The target is the cytochrome c-type subunit of trimethylamine N-oxide reductase from Enterobacteriaceae. The site considered here is formed by loops, strands and helices from separate stretches of its chain.

Target sequence: MPDIPGMVKRKLEASNDIYQTFIAHSIDTPEKFEAKRAELAEREWARMKENNSATCRSCHNYDAMDHAKQHPEAARQMKVAAKDNQSCIDCHKGIAHQLPDMSSGFRKQFDELRASANDSGDTLYSIDIKPIYAAKGDKEASGSLLPASEVKVLKRDGDWLQIEITGWTESAGRQRVLTQFPGKRIFVASIRGDVQQQVKTLEKTTVADTNTEWSKLQATAWMKKGDMVNDIKPIWAYADSLYNGTCNQCHGAPEISHFDANGWIGTLNGMIGFTSLDKREERTLLKYLQMNASDIAGKAHGDKKEEK

Starting design, a 73-residue minibinder: MTPLEKILEKIESGNGSLFELFVFLADLVDDGEITLEQAKEAYRAMRKRFPFRKGFEDLAEELLGEEELKAVQ

Predicted complex (target, then binder):
């Protein structure tokens, strides 16, 4: 028996989409058009997933595709998808159409986070990448504060904050990158030049796994007001939305707890090229993954040392 | 190992984030530890390692600066 109910359902869905577009006036601005296009694409993707992409498979076959002509990470994912009989649409959501902006949810949530920015209080957390300076009025930045990083406010002076950044760096290294934990490449800030001259060593520890000495540093710097919050929780809520809109689109994505914090760097490197994320989104996503990694999850704050 | 060999090894390992790699490249250039031709070689190796990374040149401009980015492209 031919699948007549599926054909009829598909025609009705297409007719409703056209009706919504032209008669309901749901796309009378570029923003409404993009929102409606995402909705229409999601319904078609769900239908293709239900039939294991039967329309695509009528002409394409995993085994007939030349995986070696693909980018190396795409070739690896194609081999996994073929082994698991994964539907084509699970990864190829935009092949037949202009790719809808699947990022609209987490980018709207970022706009809301930015609108809630608040420079009051003694402890602040960055929501974006922020240049830092050795002195007020310097033309050249002497480093960057990275997303979801804690600072203490030492002084407020007009549009400027003097801040104190605490983090770890390898004692024998160049002191250019501060991390949240010793031996874990979860980045808080980069520091350069004259900011490196404004550093105090608080303590040292040895990371057992590598037998390397790490120093806890406290750097003093200046930054402009803006793009800070006084509670980290909204940042993690945003990051969760970013993760779900980016990493959960493909059926074979690994569980966050499958990798340790340092391992996520390499894993994300292999996946990030297939996303439309900008540099801030990528840094925030990486930190979110690392903070939920197998060797980090459940830690209360940065004063608990990791043995690995 | 030479400074050039160190950054090329970090690029090839796959364990360095693009951010870390540009910070390290900027450090080597700022400190004069590599030549311009060596910086071009490292930049090209990074492009090969991250061929689909959106915002690659934006990040390069942030961490190297406009003048140095022009010089290594």
């Amino acid at each position: 028996m031919p699948d007549i109910p599926g054909m009829v359902k598909r025609k009705l869905e297409a007719s409703n989409d056209i009706y919504q577009t032209f008669i309901a006036h749901s796309i009378d601005t570029p923003e409404k058009f993009e929102a409606k296009r995402a909705e229409l694409a999601e319904r078609e993707w769900a239908r293709m997933k239900e039939n294991n992409s039967a329309t695509c498979r009528s002409c394409h076959n995993y085994d007939a595709m030349d995986h070696a002509k693909q980018h190396p990470e795409a070739a690896r994912q194609m081999k996994v998808a073929a082994k698991d009989n994964q539907s084509c649409i699970d990864c190829h959501k935009g092949i037949a159409h202009q790719l809808p902006d699947m990022s609209s949810g987490f980018r709207k949530q970022f706009d809301e986070l930015r609108a809630s920015a608040n420079d009051s209080g003694d402890t602040l957390y960055s929501i974006d990448i922020k240049p830092i300076y050795a002195a007020k009025g310097d033309k050249e930045a002497s480093g960057s504060l990275l997303p979801a990083s804690e600072v203490k406010v030492l002084k407020r002076d007009g549009d400027w904050l003097q801040i104190e950044i605490t983090g770890w760096t390898e004692s024998a290294g160049r002191q250019r990158v501060l991390t949240q934990f010793p031996g874990k490449r979860i980045f808080v800030a980069s520091i350069r030049g004259d900011v490196q001259q404004q550093v105090k060593t608080l303590e040292k520890t040895t990371v057992a796994d590598t037998n390397t000495e790490w120093s806890k540093l406290q750097a003093t710097a200046w930054m402009k007001k803006g793009d800070m919050v006084n509670d980290i929780k909204p940042i993690w809520a945003y990051a969760d939305s970013l993760y779900n809109g980016t990493c959960n689109q493909c059926h074979g994505a690994p569980e966050i707890s499958h990798f340790d914090a340092n391992g996520w760097i390499g894993t994300l490197n292999g996946m990030i090229g297939f996303t439309s994320l900008d540099k801030r989104e990528e840094r925030t996503l990486l930190k979110y993954l690392q903070m939920n990694a197998s060797d980090i999850a459940g830690k209360a704050h940065g004063d608990k040392k990791e043995e690995k | 190992m030479t400074p050039l060999e160190k950054i090329l090894e970090k690029i090839e390992s796959g364990n360095g984030s693009l951010f870390e790699l540009f910070v390290f490249l900027a450090d080597l250039v700022d400190d004069g530890e590599i030549t311009l031709e060596q910086a071009k070689e490292a930049y090209r190796a990074m492009r090969k390692r991250f061929p689909f990374r959106k915002g690659f040149e934006d990040l390069a401009e942030e961490l190297l600066g406009e003048e140095e980015l022009k010089a290594v492209q």

All structures and outcomes below are computed predictions, unverified by measurement. Each mutant of the binder is compared with the best design so far, called the working design.

Versus the starting design, F19W with E20Y and F50Q is predicted to bind worse. The mutations put bulkier aromatics on helix 2 and a polar side chain in a loop. Neither design can be placed reliably on the target, so contacts cannot explain the result.

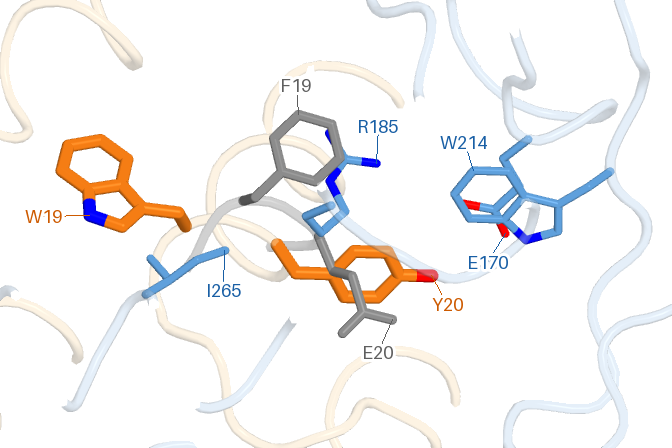
F19W and E20Y near target E170, R185, W214 and I265, with the old binder overlaid on the new pose (old side chains gray, new orange, target residues blue). Only one of the repeated predictions is pictured each time, with dashes for its possible hydrogen bonds; some don't hold up in repeat predictions, and the text doesn't count them.

G16S with D30E greatly improves modelled target engagement. A well-defined pose emerges, in which loop residue S16 makes a backbone hydrogen bond to target N269, and E30 on helix 2 forms salt bridges with target R176 and R192. Glutamate's longer reach may suit these arginines, although neither mutation is tested alone. Both are carried forward.

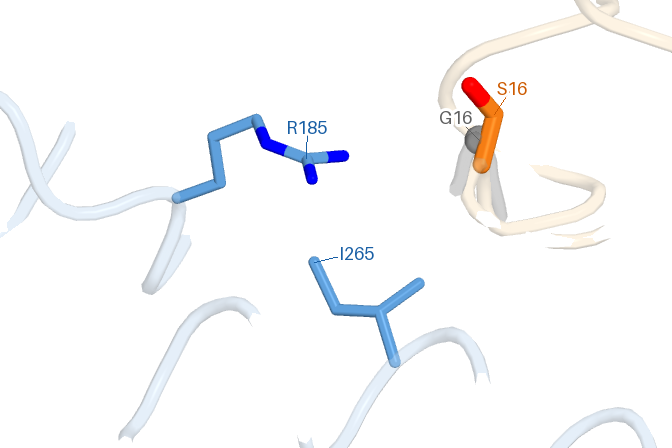
G16S near target R185 and I265.

In the screen, E30R with F50D is predicted to weaken binding sharply. Binder E30 had paired with target R176 and R192, while loop residue F50 only grazed target N269. The mutant has no reliable pose, plausibly because the new arginine repels those of the target, though F50D may contribute.

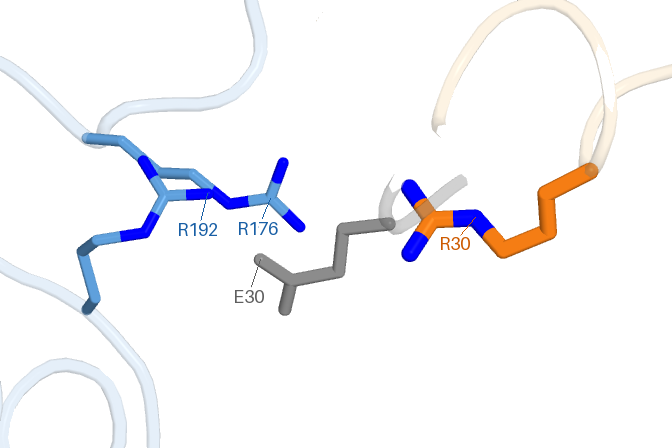
E30R, overlaid on the earlier pose, with target R176 and R192.

Against the working design, V23A with R49E and L63F is expected to bind better. On helix 4, F63 packs against target R176, V177 and S190, where leucine only brushed S190. On helix 2, A23 gives up most of valine's contact with target V177, perhaps making room for the ring. Position 49 on helix 3 has no lasting contact either way. The pose shifts and salt bridges rearrange, with binder D58 gaining target K279, and binder D27 and E30 losing target R192. All three mutations are kept.

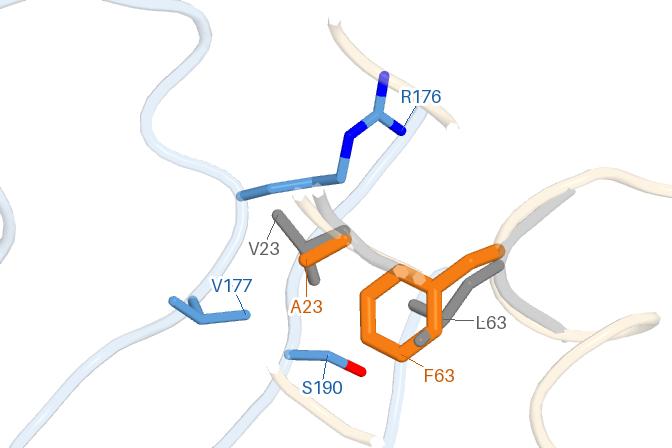
L63F and V23A with target R176, V177 and S190, the old binder overlaid on the new pose.

K48M with F52H and F63Y greatly reduces predicted engagement. Binder positions 48 (helix 3) and 52 (loop) make no persistent contact before or after. Y63 retains target S190 but loses R176 and V177, and binder E62 loses its hydrogen bond to target S190. The added hydroxyl may fit poorly here.

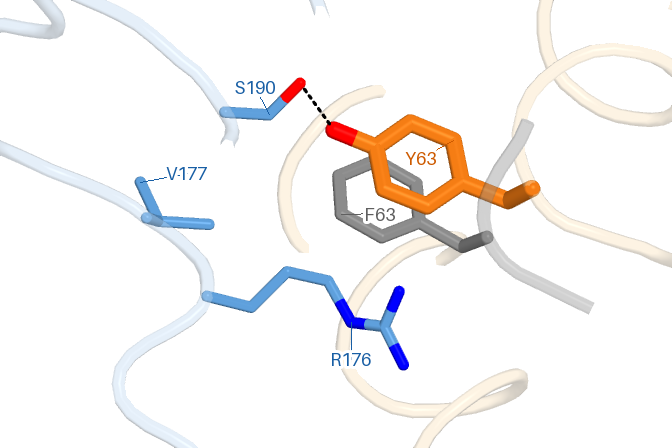
F63Y with target R176, V177 and S190.

S16T with A26D and D31Q is predicted to weaken binding substantially, and leaves the pose uncertain. Previously, binder S16 hydrogen-bonded to target N269, while on helix 2, A26 lightly touched target R176 and D31 paired with target R174. Crowding or the loss of that charge pair could be responsible.

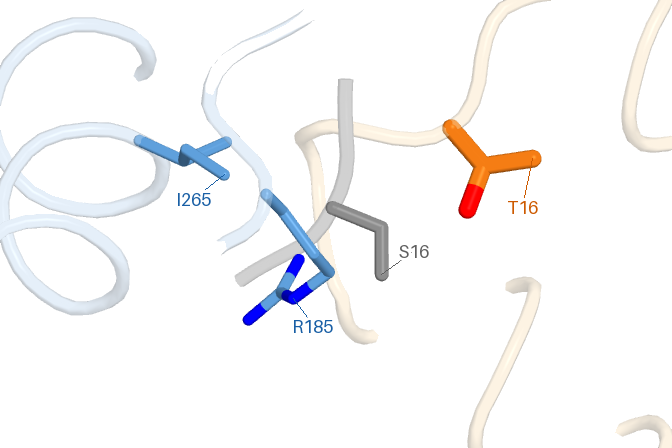
S16T, overlaid on the earlier pose, near target R185 and I265.

Versus the working design, A23L with D58T and E62L is computed to bind far worse, with no dependable pose. The helix 4 mutations remove two acids: D58 had paired with target K279, and E62 with target R192 while hydrogen-bonding to target S144 and S190. Lost charge complementarity is a likely cause, and L23 also adds bulk beside target R176 and V177.

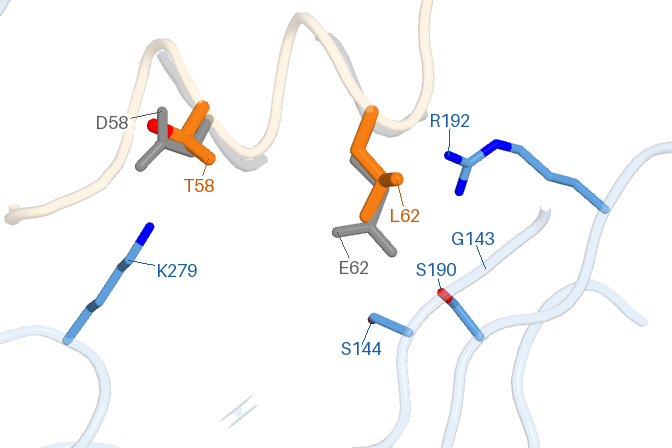
E62L and D58T, overlaid on the earlier pose, with target S144, S190, R192 and K279.

L59T with F63L improves modelled engagement. On helix 4, T59 hydrogen-bonds to target R283, which leucine only grazed, while the restored L63 gives up the ring's packing. Binder E62 trades its salt bridge with target R192 for bridges with K279 and R283, and binder D58 loses its own to target K279. The new polar network may outweigh the lost packing. Both mutations are carried forward.

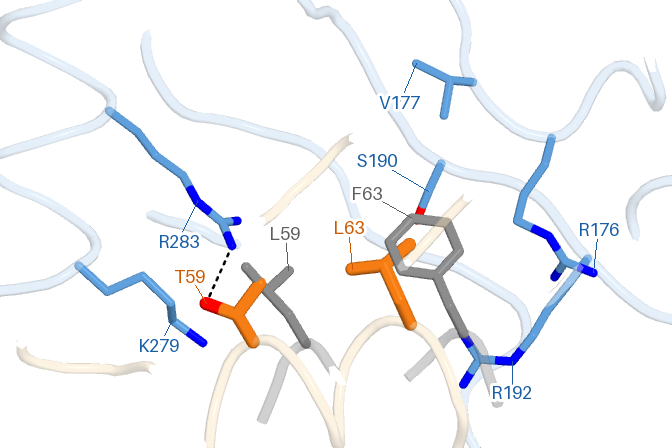
F63L and L59T with target R176, V177, S190, R192, K279 and R283.

In the screen, D31E with E62D is predicted to weaken binding. Binder E31 preserves the salt bridge with target R174. The shorter D62 still pairs with target K279 but loses S144 and R283, and hydrogen bonds from binder R53 and T59 also disappear. Reach, as well as charge, appears to matter at position 62.

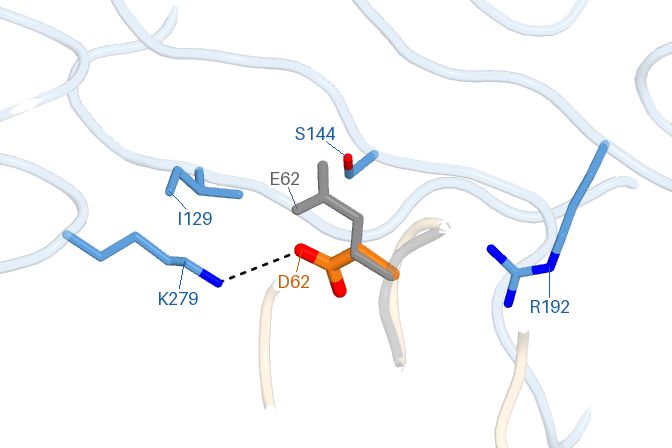
E62D with target I129, S144, R192 and K279, the old binder overlaid on the new pose.

Relative to the working design, E62I with L63S is expected to bind far worse. Neither new side chain holds a contact, and as the pose shifts, binder R53 loses its hydrogen bond to target N269. Isoleucine cannot replace glutamate's bonds to target S144, K279 and R283, which probably contributes.

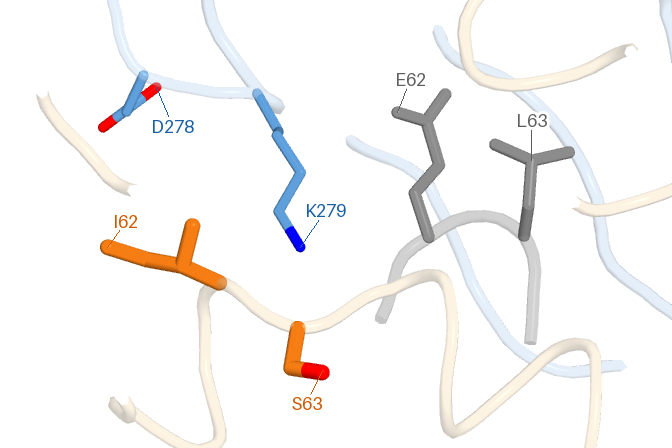
E62I and L63S near target D278 and K279, the old binder overlaid on the new pose.

With A23R and R53Y, predicted engagement is comparable to that of the working design, which is retained. R23 packs against target V177 but lies near the like charges of target R176 and R192. In the loop, Y53 keeps arginine's packing against target I272 and E282 but loses its polar bonds to N269 and E282. New salt bridges from binder E30 and D31 in the shifted pose may compensate.

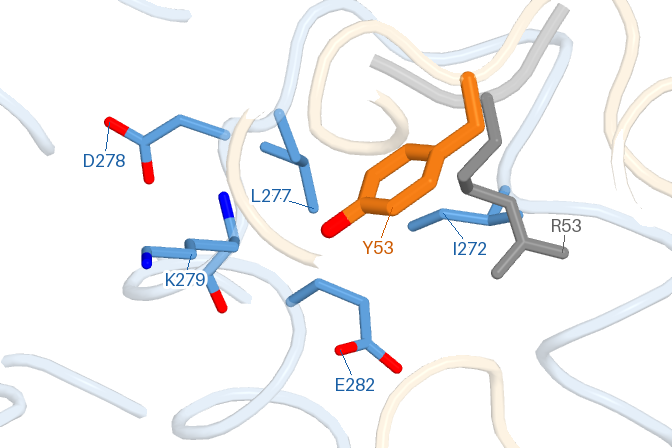
R53Y with target I272, D278 and E282, the old binder overlaid on the new pose.

R53V with E62F and L63M is predicted to weaken binding greatly. V53 keeps only a glancing contact with target E282, F62 exchanges salt bridges for packing against target I129 and P131, and M63 rests on target S190. The added nonpolar contact apparently cannot offset the lost polar bonds.

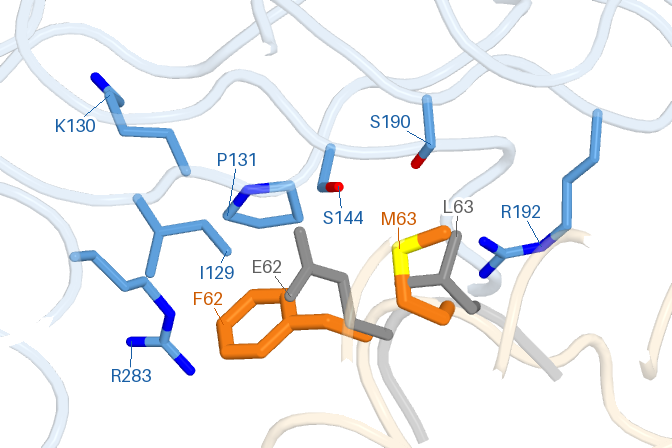
E62F and L63M with target I129, P131, S190 and R192, the old binder overlaid on the new pose.

Versus the working design, S17M with E62Q is computed to bind far worse. Q62 hydrogen-bonds to target R283 but, being neutral, forms no salt bridges. In the loop, M17 packs against target F187 and L286, where serine made only light contacts. Either the lost charge or the added bulk could be costly.

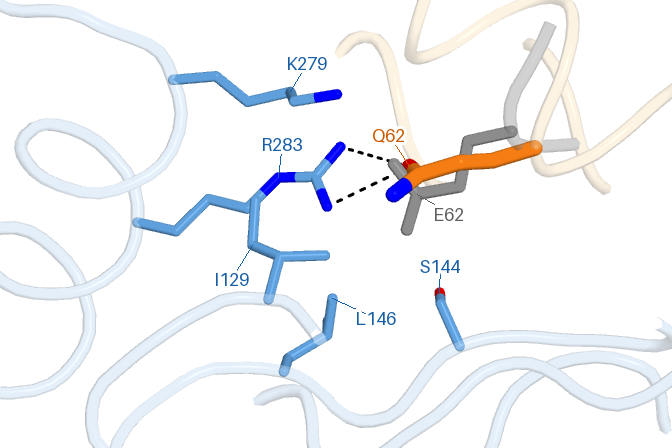
E62Q with target S144, K279 and R283.

E49K with E62L reduces modelled engagement. Binder position 49 loses a faint contact with target H71. L62 lies against target I129 and gives up the bonds to S144, K279 and R283. Binder D58 regains its salt bridge with target K279, but it also does so in the much poorer E62F mutant, so this alone does not explain the milder loss.

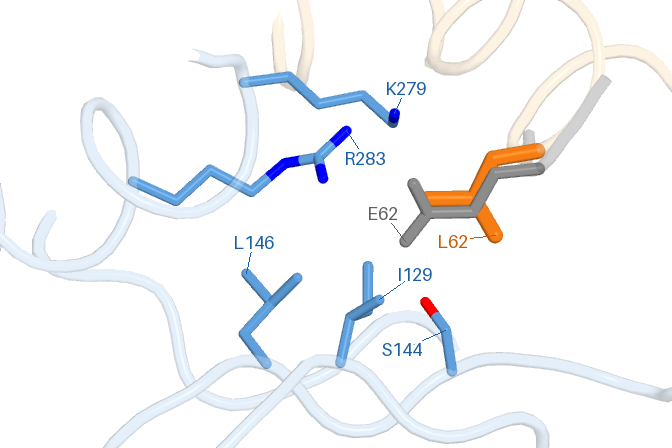
E62L with target I129, S144, K279 and R283.

The best design overall carries G16S, V23A, D30E, R49E and L59T, and is predicted to bind far better than the start, with a well-defined interface.

Final sequence: MTPLEKILEKIESGNSSLFELFAFLADLVEDGEITLEQAKEAYRAMRKEFPFRKGFEDTAEELLGEEELKAVQ

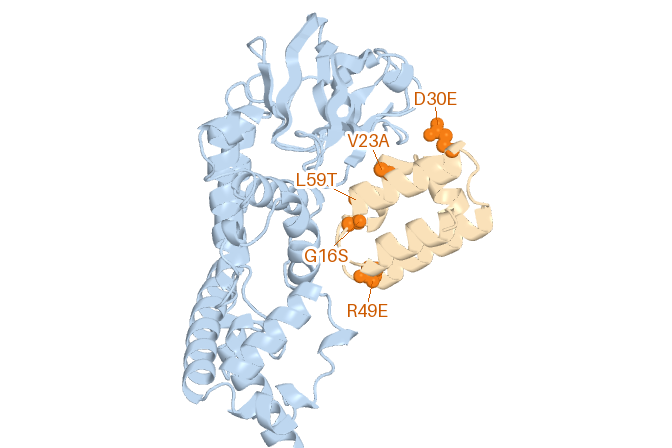
The final complex, with the target pale blue, the binder pale orange and side chains that differ from the start as orange spheres.

The predictions favor a binder that meets this target's basic residues with acids. Binder E20, D27, E30, D31 and E33 pair with target R185, R176 and R174. On helix 4, glutamate at 62 reaches target S144, K279 and R283, supported by a small hydrogen-bonding side chain at 59. The aromatic binder residue F19 packs against target L146, V177 and F187, binder R53 links target N269 and E282, and the binder loop from 14 to 16 adds backbone hydrogen bonds. Alanine at 23 and leucine or phenylalanine at 63 accompany the best designs.

The predictions disfavor a positive charge at 30, a hydroxyl-bearing side chain at 63 and, most consistently, a shorter, neutral or hydrophobic replacement for E62. Each preference is inferred from mutations made in combination.